Mutating a nanobody against an Aerococcus cold-shock DNA-binding domain protein

Target sequence: MYQGILKSYDEKRGYGFIQVLHPYFEKEVFIHRTALQAADYEKMLVNDLLAFEIAWGQRGPQAVNVQ

Starting nanobody (VHH): QVQLVESGGGSVQAGGSLRLSCAASGNASSIRVMGWFRQAPGKEREGVAALLLASGKTYYADSVKGRFTVSLDNAKNTVYLQMNSLKPEDTALYYCAALALNLSAPGGVSSLDTYWGQGTQVTVSA

Predicted complex (target, then binder):
């Protein structure tokens, strides 16, 4: 389980990026709106703390199972 | 825009305490998150503690919970890390970090910029 801060979010495109706090991860992690919606999106703002897992795809790491 | 200056590092024996300070200047009113990272020799940098200024929510790495406390003095724009019951494993270079609003972001985009301090050394001897 990773923890990080939602650092950016583009409402029109429906995605953002997470600054990872722990454990170490070398990159910001992509997060799609659907993952935020599954984790009670209406409470989510840039600068919120998230707990998540990382899935690897062709485009790199993506946040999944967001709490 | 934002400058961060750390202080309070030093050497202590195991079981001792230290208090780190991080003073923010420049556009400090734009800061939304302040926190601490650390990097030990031969290891990767890790998040230690963070304070979300708007909500007052805090984060602590499991390895420091119950021993470290992050706090803020709004009047001085200064975040503190109180480190108690220090262990040799806590030896590291400690960095202050701030996430501050990017006021140039396009409409519909919310974004924070990351700012880092220079680091302050903490050494804990057995």
């Amino acid at each position: 389980m990773y923890q990080g801060i939602l650092k950016s979010y583009d409402e029109k495109r429906g995605y953002g990026f997470i600054q990872v706090l722990h454990p170490y991860f070398e990159k910001e992690v992509f997060i799609h709106r659907t993952a935020l919606q599954a984790a009670d999106y209406e409470k989510m703002l840039v600068n919120d703390l998230l707990a998540f897992e990382i899935a690897w795809g062709q485009r790199g790491p993506q946040a999944v199972n967001v709490q | 825009q934002v400058q961060l200056v750390e202080s309070g590092g030093g050497s202590v024996q195991a079981g001792g305490s230290l208090r780190l300070s991080c003073a923010a200047s420049g556009n400090a009113s734009s800061i939304r998150v302040m926190g601490w990272f650390r990097q030990a020799p031969g290891k990767e940098r890790e998040g230690v503690a963070a304070l979300l200024l708007a909500s007052g929510k805090t984060y602590y790495a499991d390895s420091v919970k119950g021993r470290f406390t992050v706090s803020l003095d709004n009047a001085k724009n200064t975040v503190y890390l109180q480190m108690n019951s220090l262990k040799p494993e806590d030896t590291a270079l400690y960095y202050c970090a701030a996430l501050a609003l990017n006021l140039s972001a396009p409409g519909g985009v919310s974004s924070l910029d990351t700012y880092w301090g220079q680091g302050t050394q903490v050494t804990v001897s057995a």

The site on this cold-shock domain protein covers several strands and their adjoining loops, plus a short helix. At the start, the binder's CDR3 pairs backbone to backbone with target Lys7, Tyr9 and Glu11. CDR1 and CDR2 sit against target Asn47 to Leu49, and the framework meets target Leu21, His22 and Tyr24. Numbering is sequential along each chain, with no antibody scheme applied.

All structures and binding outcomes here are computed by a prediction model, and none is measured in the lab. Each design is made from, and compared with, the best one so far, called the baseline.

1. Per the model, binding after Y59D moves upward relative to the start. In CDR2, Tyr59 rests against target Gln3, Leu21 and Leu49. Asp59 gives up Leu21 but hydrogen bonds to target His22, and binder Tyr60 and Ala61 also engage that histidine. A short hydrogen-bond acceptor probably lets this whole stretch settle around His22. This design becomes the baseline.

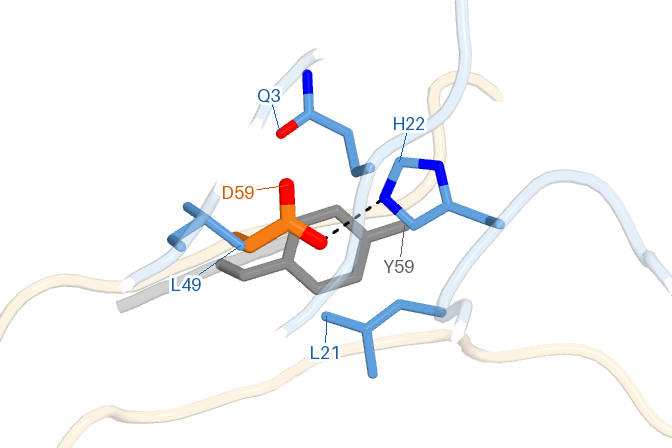
Y59D beside target Gln3, Leu21, His22 and Leu49, with the old side chain gray, the new one orange and target residues blue. Only one of the repeated predictions is pictured each time, with dashes for its possible hydrogen bonds; the text goes by what most predictions agree on, which may be fewer bonds.

2. The S110R mutation is about neutral for predicted binding. Both residues at this CDR3 position pair with the backbone of target Tyr9. Arginine adds a hydrogen bond to the target Leu6 backbone but loses serine's contact with Val46, while binder Val33 and Leu112 come off target Asn47. The gains and losses may simply cancel, and the baseline stays.

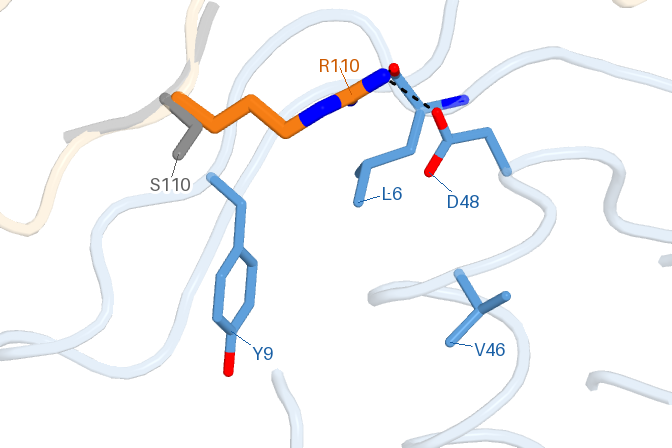
S110R with target Leu6, Tyr9, Val46 and Asp48.

3. Introduced into the baseline, R32F, L52T, D59G and S110Y produce a large loss in predicted binding. The model cannot place this binder reliably, so only the old contacts are informative. Binder Arg32 touches target Asn47, Leu52 touches Ile5, Asp48 and Leu49, and Ser110 touches Val46. Gly59 cannot make the side-chain hydrogen bond to target His22, a plausible cost, but no single mutation can be blamed.

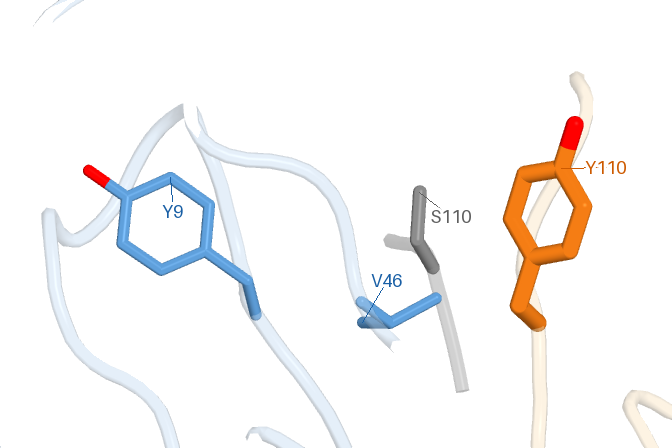
S110Y laid onto the earlier design's pose, near target Tyr9 and Val46.

4. Following V33L, the modelled complex shows impaired binding. Val33 in CDR1 contacts target Ile5 and Asn47, whereas leucine keeps only Ile5. The framework gains contact with target Phe25, but binder Glu44 leaves target Tyr24 and binder Gly47 loses its backbone bond to Leu21. The larger side chain seems to nudge the whole binder out of position, so Val33 stays.

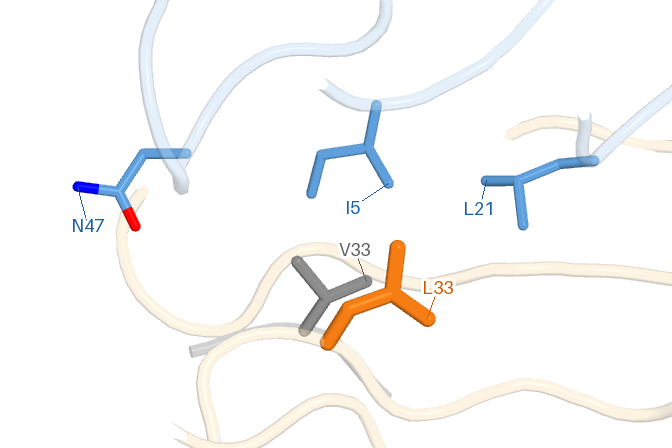
V33L with target Ile5, Leu21 and Asn47.

5. L99Y with S110R appears to improve modelled binding. In CDR3, Leu99 touches only target Ile5, while Tyr99 also reaches Lys7 and hydrogen bonds to Gln19. Binder Arg110 now bonds to the target Leu45 backbone and forms a salt bridge with target Asp48, which also pairs with binder Arg32. Since S110R alone is neutral on this same baseline, Tyr99 evidently makes the difference, either directly or by helping the arginine find better partners. Both mutations carry forward.

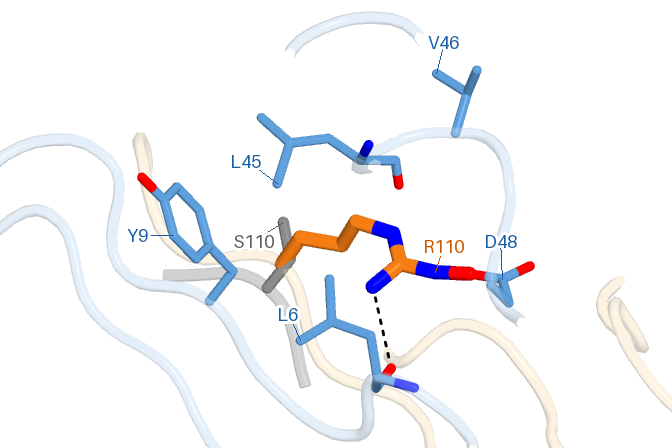
S110R with target Leu6, Tyr9, Leu45, Val46 and Asp48.

6. After A28I, S30T, L52E and S111Q, computed binding moves upward. Binder positions 28 and 30 make no lasting target contact before or after, and Gln111 only grazes target Lys7 and Ser8. In CDR2, Glu52 keeps leucine's contact with target Leu49 and adds hydrogen bonds to the Asp48 and Leu49 backbone, while binder Ala50 and Lys57 also close in on Leu49. Those bonds may outweigh repulsion from target Asp48, though L52E is not tested alone. All four mutations join the baseline.

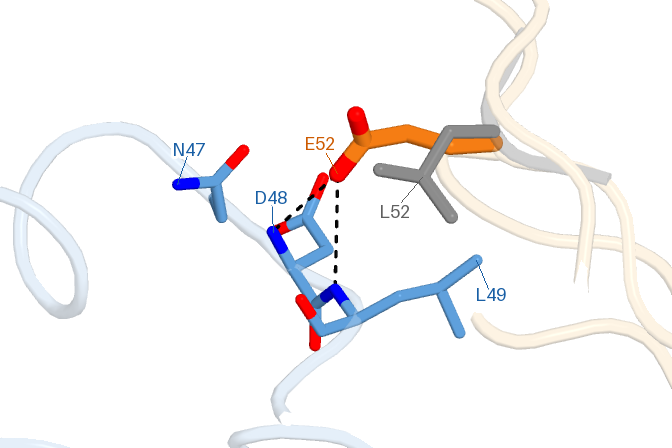
L52E with target Asn47, Asp48 and Leu49.

7. The Y99W and L112N pair helps predicted binding. Binder Trp99 retains target Ile5 and the Gln19 hydrogen bond, trading Lys7 for the hydrophobic Leu21. Asn112, also in CDR3, keeps leucine's backbone pairing with target Lys7 and adds hydrogen bonds to Lys7, Asp48 and the Leu6 backbone. A larger ring plausibly suits the greasy patch, and an amide the polar groups nearby, but their shares cannot be separated. Both are kept.

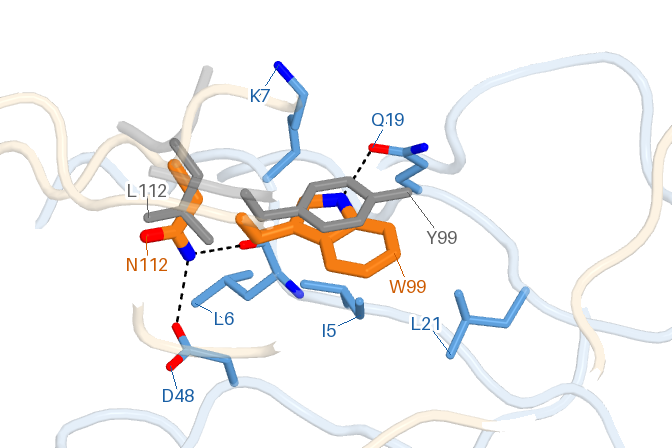
Y99W and L112N with target Ile5, Leu6, Lys7, Gln19, Leu21 and Asp48.

8. Introduced into the baseline, R32Y produces a large loss in predicted binding. Arg32 in CDR1 forms a salt bridge with target Asp48 and a hydrogen bond to the Val46 backbone. The tyrosine design has no trustworthy pose, but a neutral, rigid ring cannot replace that charge pairing, which is the likely problem. Arg32 stays.

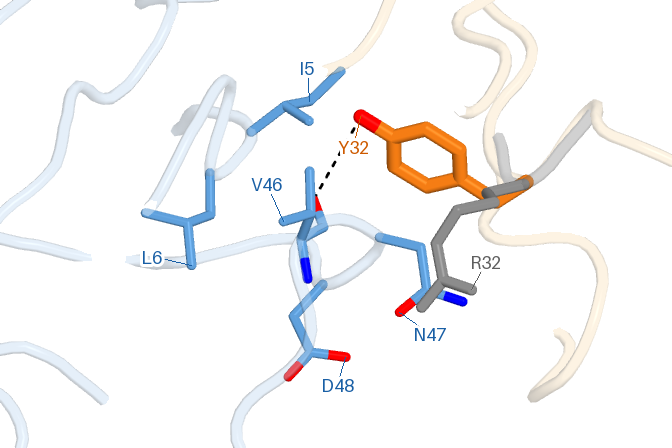
R32Y with target Ile5, Leu6, Val46, Asn47 and Asp48.

9. Following S55Y, K57R, G107R and R110K, the modelled complex shows severely impaired binding, and its geometry becomes uncertain. In the baseline, binder Ser55 and Gly107 only brush the target, and Lys57 leans on target Leu49. Binder Arg110 does much more, bridging to target Asp48 and bonding to the backbone of Met44, Leu45 and Asn47. Lysine keeps the charge but lacks arginine's broad array of hydrogen-bond donors. That makes it a suspect, without clearing the other mutations.

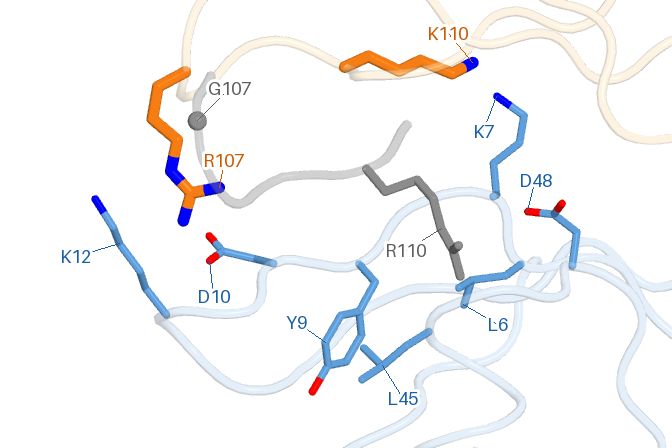
R110K and G107R laid onto the earlier design's pose, near target Tyr9, Asp10, Lys12, Leu45 and Asp48.

10. R110I appears to impair binding in the model. Binder Ile110 preserves the backbone pairing with target Tyr9, but the Asp48 salt bridge and the bonds around the target's short helix disappear. Binder Arg32 and Asn112 also lose hydrogen bonds, to target Val46 and Asp48 respectively. This suggests that Arg110 now supports a wider polar network, and it is retained.

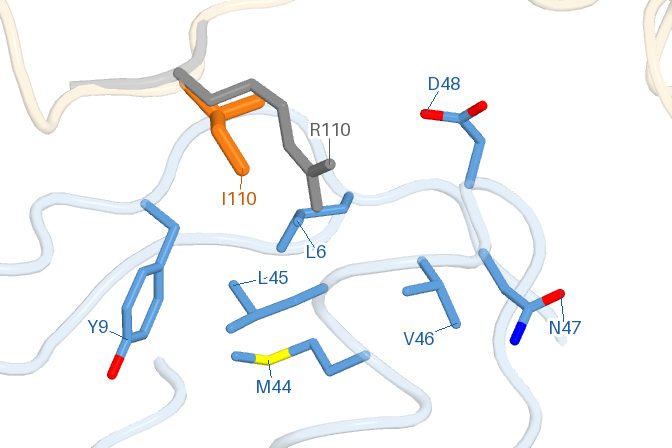
R110I with target Leu6, Tyr9 and Met44 through Asp48.

11. Per the model, binding after G108I and R110N moves sharply downward, with no dependable pose to inspect. Binder Gly108 normally pairs with the target Glu11 backbone, and a branched residue may restrict the loop shape this needs. Asparagine at 110 is uncharged and probably too short to reach arginine's partners. Either mutation, or both, could account for the drop.

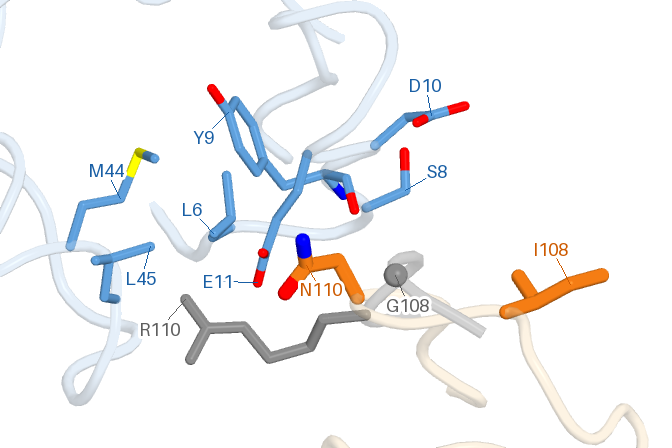
R110N and G108I laid onto the earlier design's pose, near target Tyr9, Asp10, Glu11, Met44 and Leu45.

12. The D113W mutation hurts predicted binding badly. Asp113 in CDR3 makes only glancing contact with target Lys7, and the tryptophan design cannot be placed with confidence. The contacts do not explain a loss this large. An effect on loop shape or on charge attraction is possible, but that is a guess.

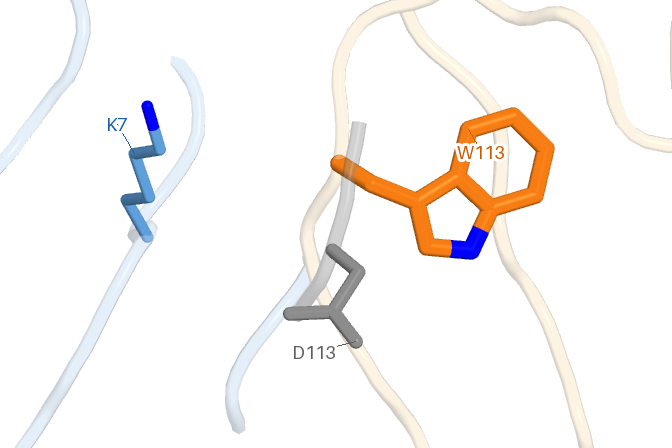
D113W beside target Lys7.

13. Added to the baseline, K57V and G108W produce a large loss in computed binding. Beforehand, binder Lys57 lies against target Leu49 and binder Gly108 pairs with Glu11. Afterward, the model finds no convincing arrangement. As in design 11, bulk replaces a glycine that may need its backbone freedom, but a second mutation again clouds the reading.

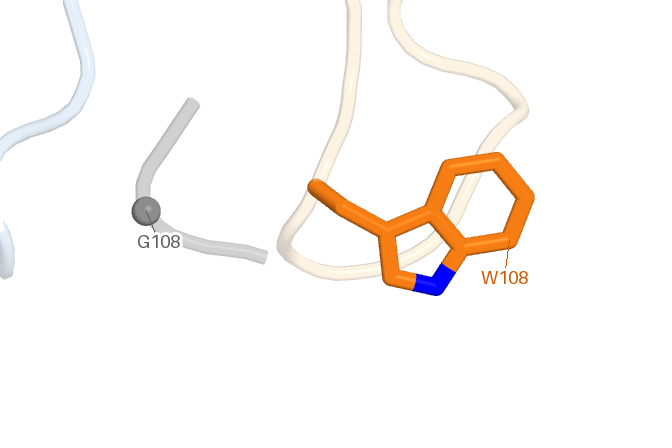
G108W laid onto the earlier design's pose, with no target residue near enough to draw.

14. Following W99L, G107S, V109I and N112L, the complex shows greatly impaired predicted binding. Binder Leu99 holds target Ile5 but loses Gln19 and Leu21. Binder Leu112 keeps the backbone pairing with target Lys7 but drops the bonds to Leu6 and Asp48, and binder Arg110 loses part of its hold around the helix. Contacts change little at binder positions 107 and 109, so the two returns to leucine are the likelier causes.

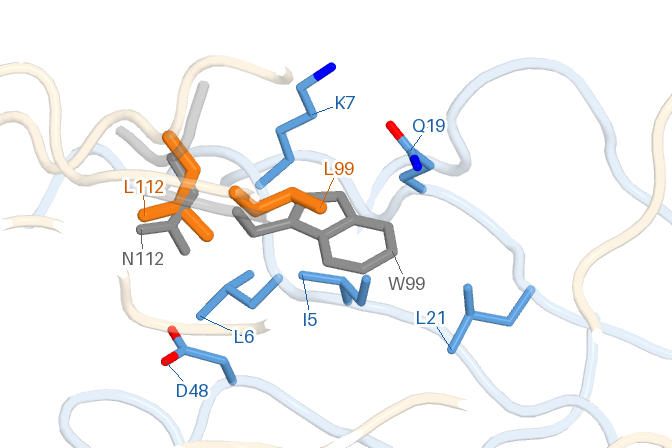
N112L and W99L with target Ile5, Leu6, Lys7, Gln19, Leu21 and Asp48.

15. R110L appears to weaken modelled binding. Binder Leu110 keeps the backbone bond to target Tyr9 and settles against Leu6, but it cannot make arginine's salt bridge or side-chain hydrogen bonds. Together with R110I, this suggests that a hydrophobic side chain is a poor match for the carbonyls and carboxylate the target presents here.

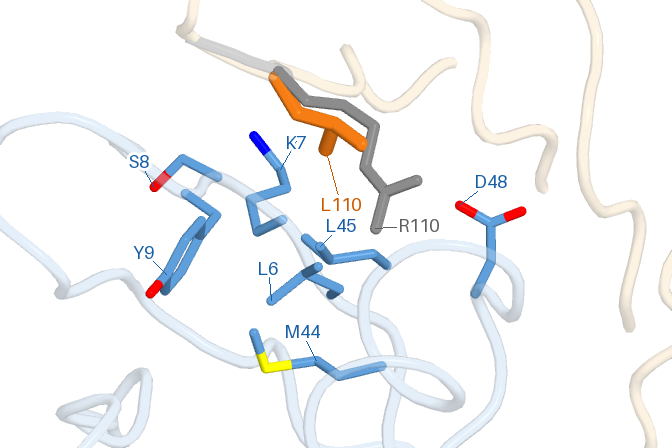
R110L with target Leu6, Tyr9, Met44, Leu45 and Asp48.

16. After D59E, predicted binding moves far below the baseline. Binder Asp59 touches target Gln3 and hydrogen bonds to His22, while the glutamate design yields no reliable pose. The charge is the same and the side chain is only one methylene longer, so reach and geometry probably matter a great deal here. Even a conservative mutation can be costly.

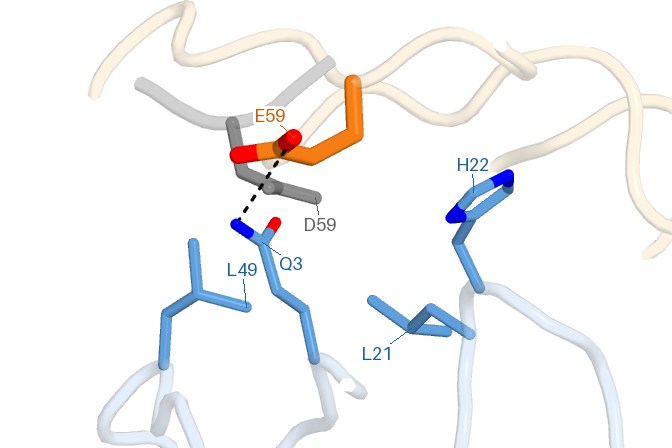
D59E with target Gln3, Leu21, His22 and Leu49.

17. The E52L and D59Y pair hurts predicted binding severely. Both restore starting residues in CDR2. Leu52 still touches target Leu49 but loses the backbone hydrogen bonds there and at Asp48, and Tyr59 touches target Gln3 and His22 without a hydrogen bond. Binder Lys57 also leaves Leu49. Packing alone seems unable to replace these polar contacts, in line with designs 1 and 6.

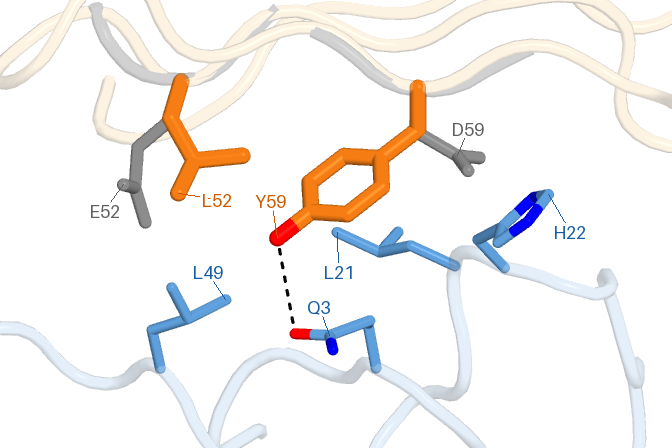
D59Y and E52L, with the old binder laid onto the new pose, near target Gln3, Leu21, His22 and Leu49.

18. Introduced into the baseline, A50V produces a large loss in expected binding. Ala50 in CDR2 scarcely reaches target Leu21 and Leu49, and valine contacts both. However, binder Asp59 loses its packing against target His22, binder Arg32 loses its bond to Val46, and binder Phe37 replaces Glu44 on target Tyr24. The extra bulk may act as a wedge, gaining local contact at the expense of the surrounding interface.

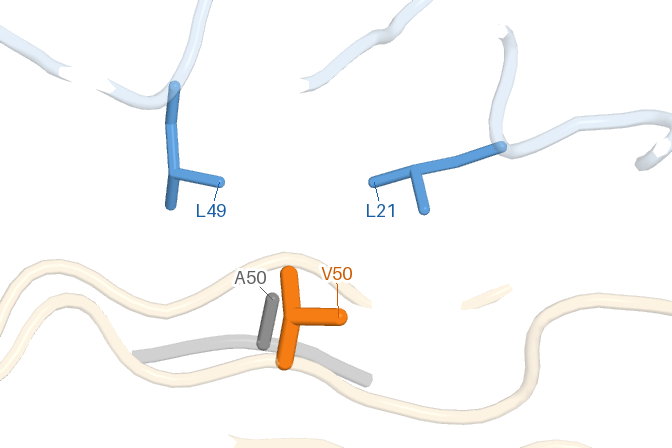
A50V with target Leu21 and Leu49.

The best design overall is design 7, which carries A28I, S30T, L52E, Y59D, L99W, S110R, S111Q and L112N. Its predicted binding is far better than that of the starting nanobody, and its interface is modelled with confidence.

Final sequence: QVQLVESGGGSVQAGGSLRLSCAASGNISTIRVMGWFRQAPGKEREGVAALELASGKTDYADSVKGRFTVSLDNAKNTVYLQMNSLKPEDTALYYCAAWALNLSAPGGVRQNDTYWGQGTQVTVSA

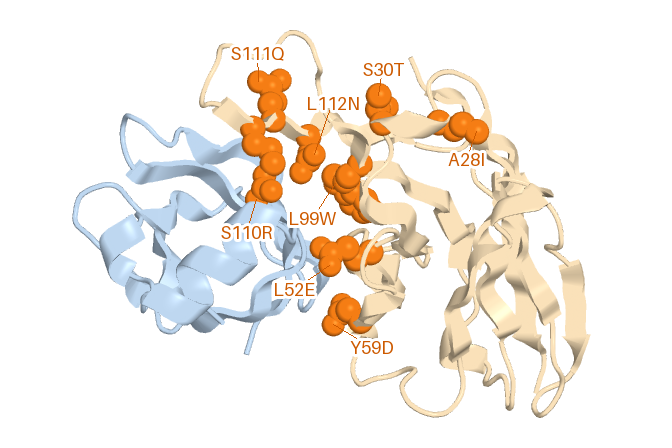
The whole final complex, with the target pale blue, the binder pale orange and side chains that differ from the start as orange spheres.

So what does this target want from a binder? The predictions favor a polar network around target Asp48 and the neighboring backbone. That means arginine at binder positions 32 and 110 for salt bridges and hydrogen bonds, and a small amide at 112. Glutamate at 52 bonds to the same stretch of backbone despite the like charge nearby, although the evidence for 52 and 112 comes from combined mutations. The value of Arg110 depends on context, since it adds nothing when first introduced alone.

They also favor a large aromatic with a hydrogen-bond donor at binder position 99, covering target Ile5 and Leu21 while reaching Gln19, and a short aspartate at 59 facing target His22. Beneath these side chains lies backbone pairing, from binder 108, 110 and 112 to target Glu11, Tyr9 and Lys7, and from framework Gly47 to target Leu21.

By the same predictions, avoid extra bulk at binder Val33, Ala50 and Asp113, a longer acid at 59, an aromatic at 32 and aliphatic replacements for Arg110. Gly108 is probably best left alone too, though it is only ever changed alongside another residue.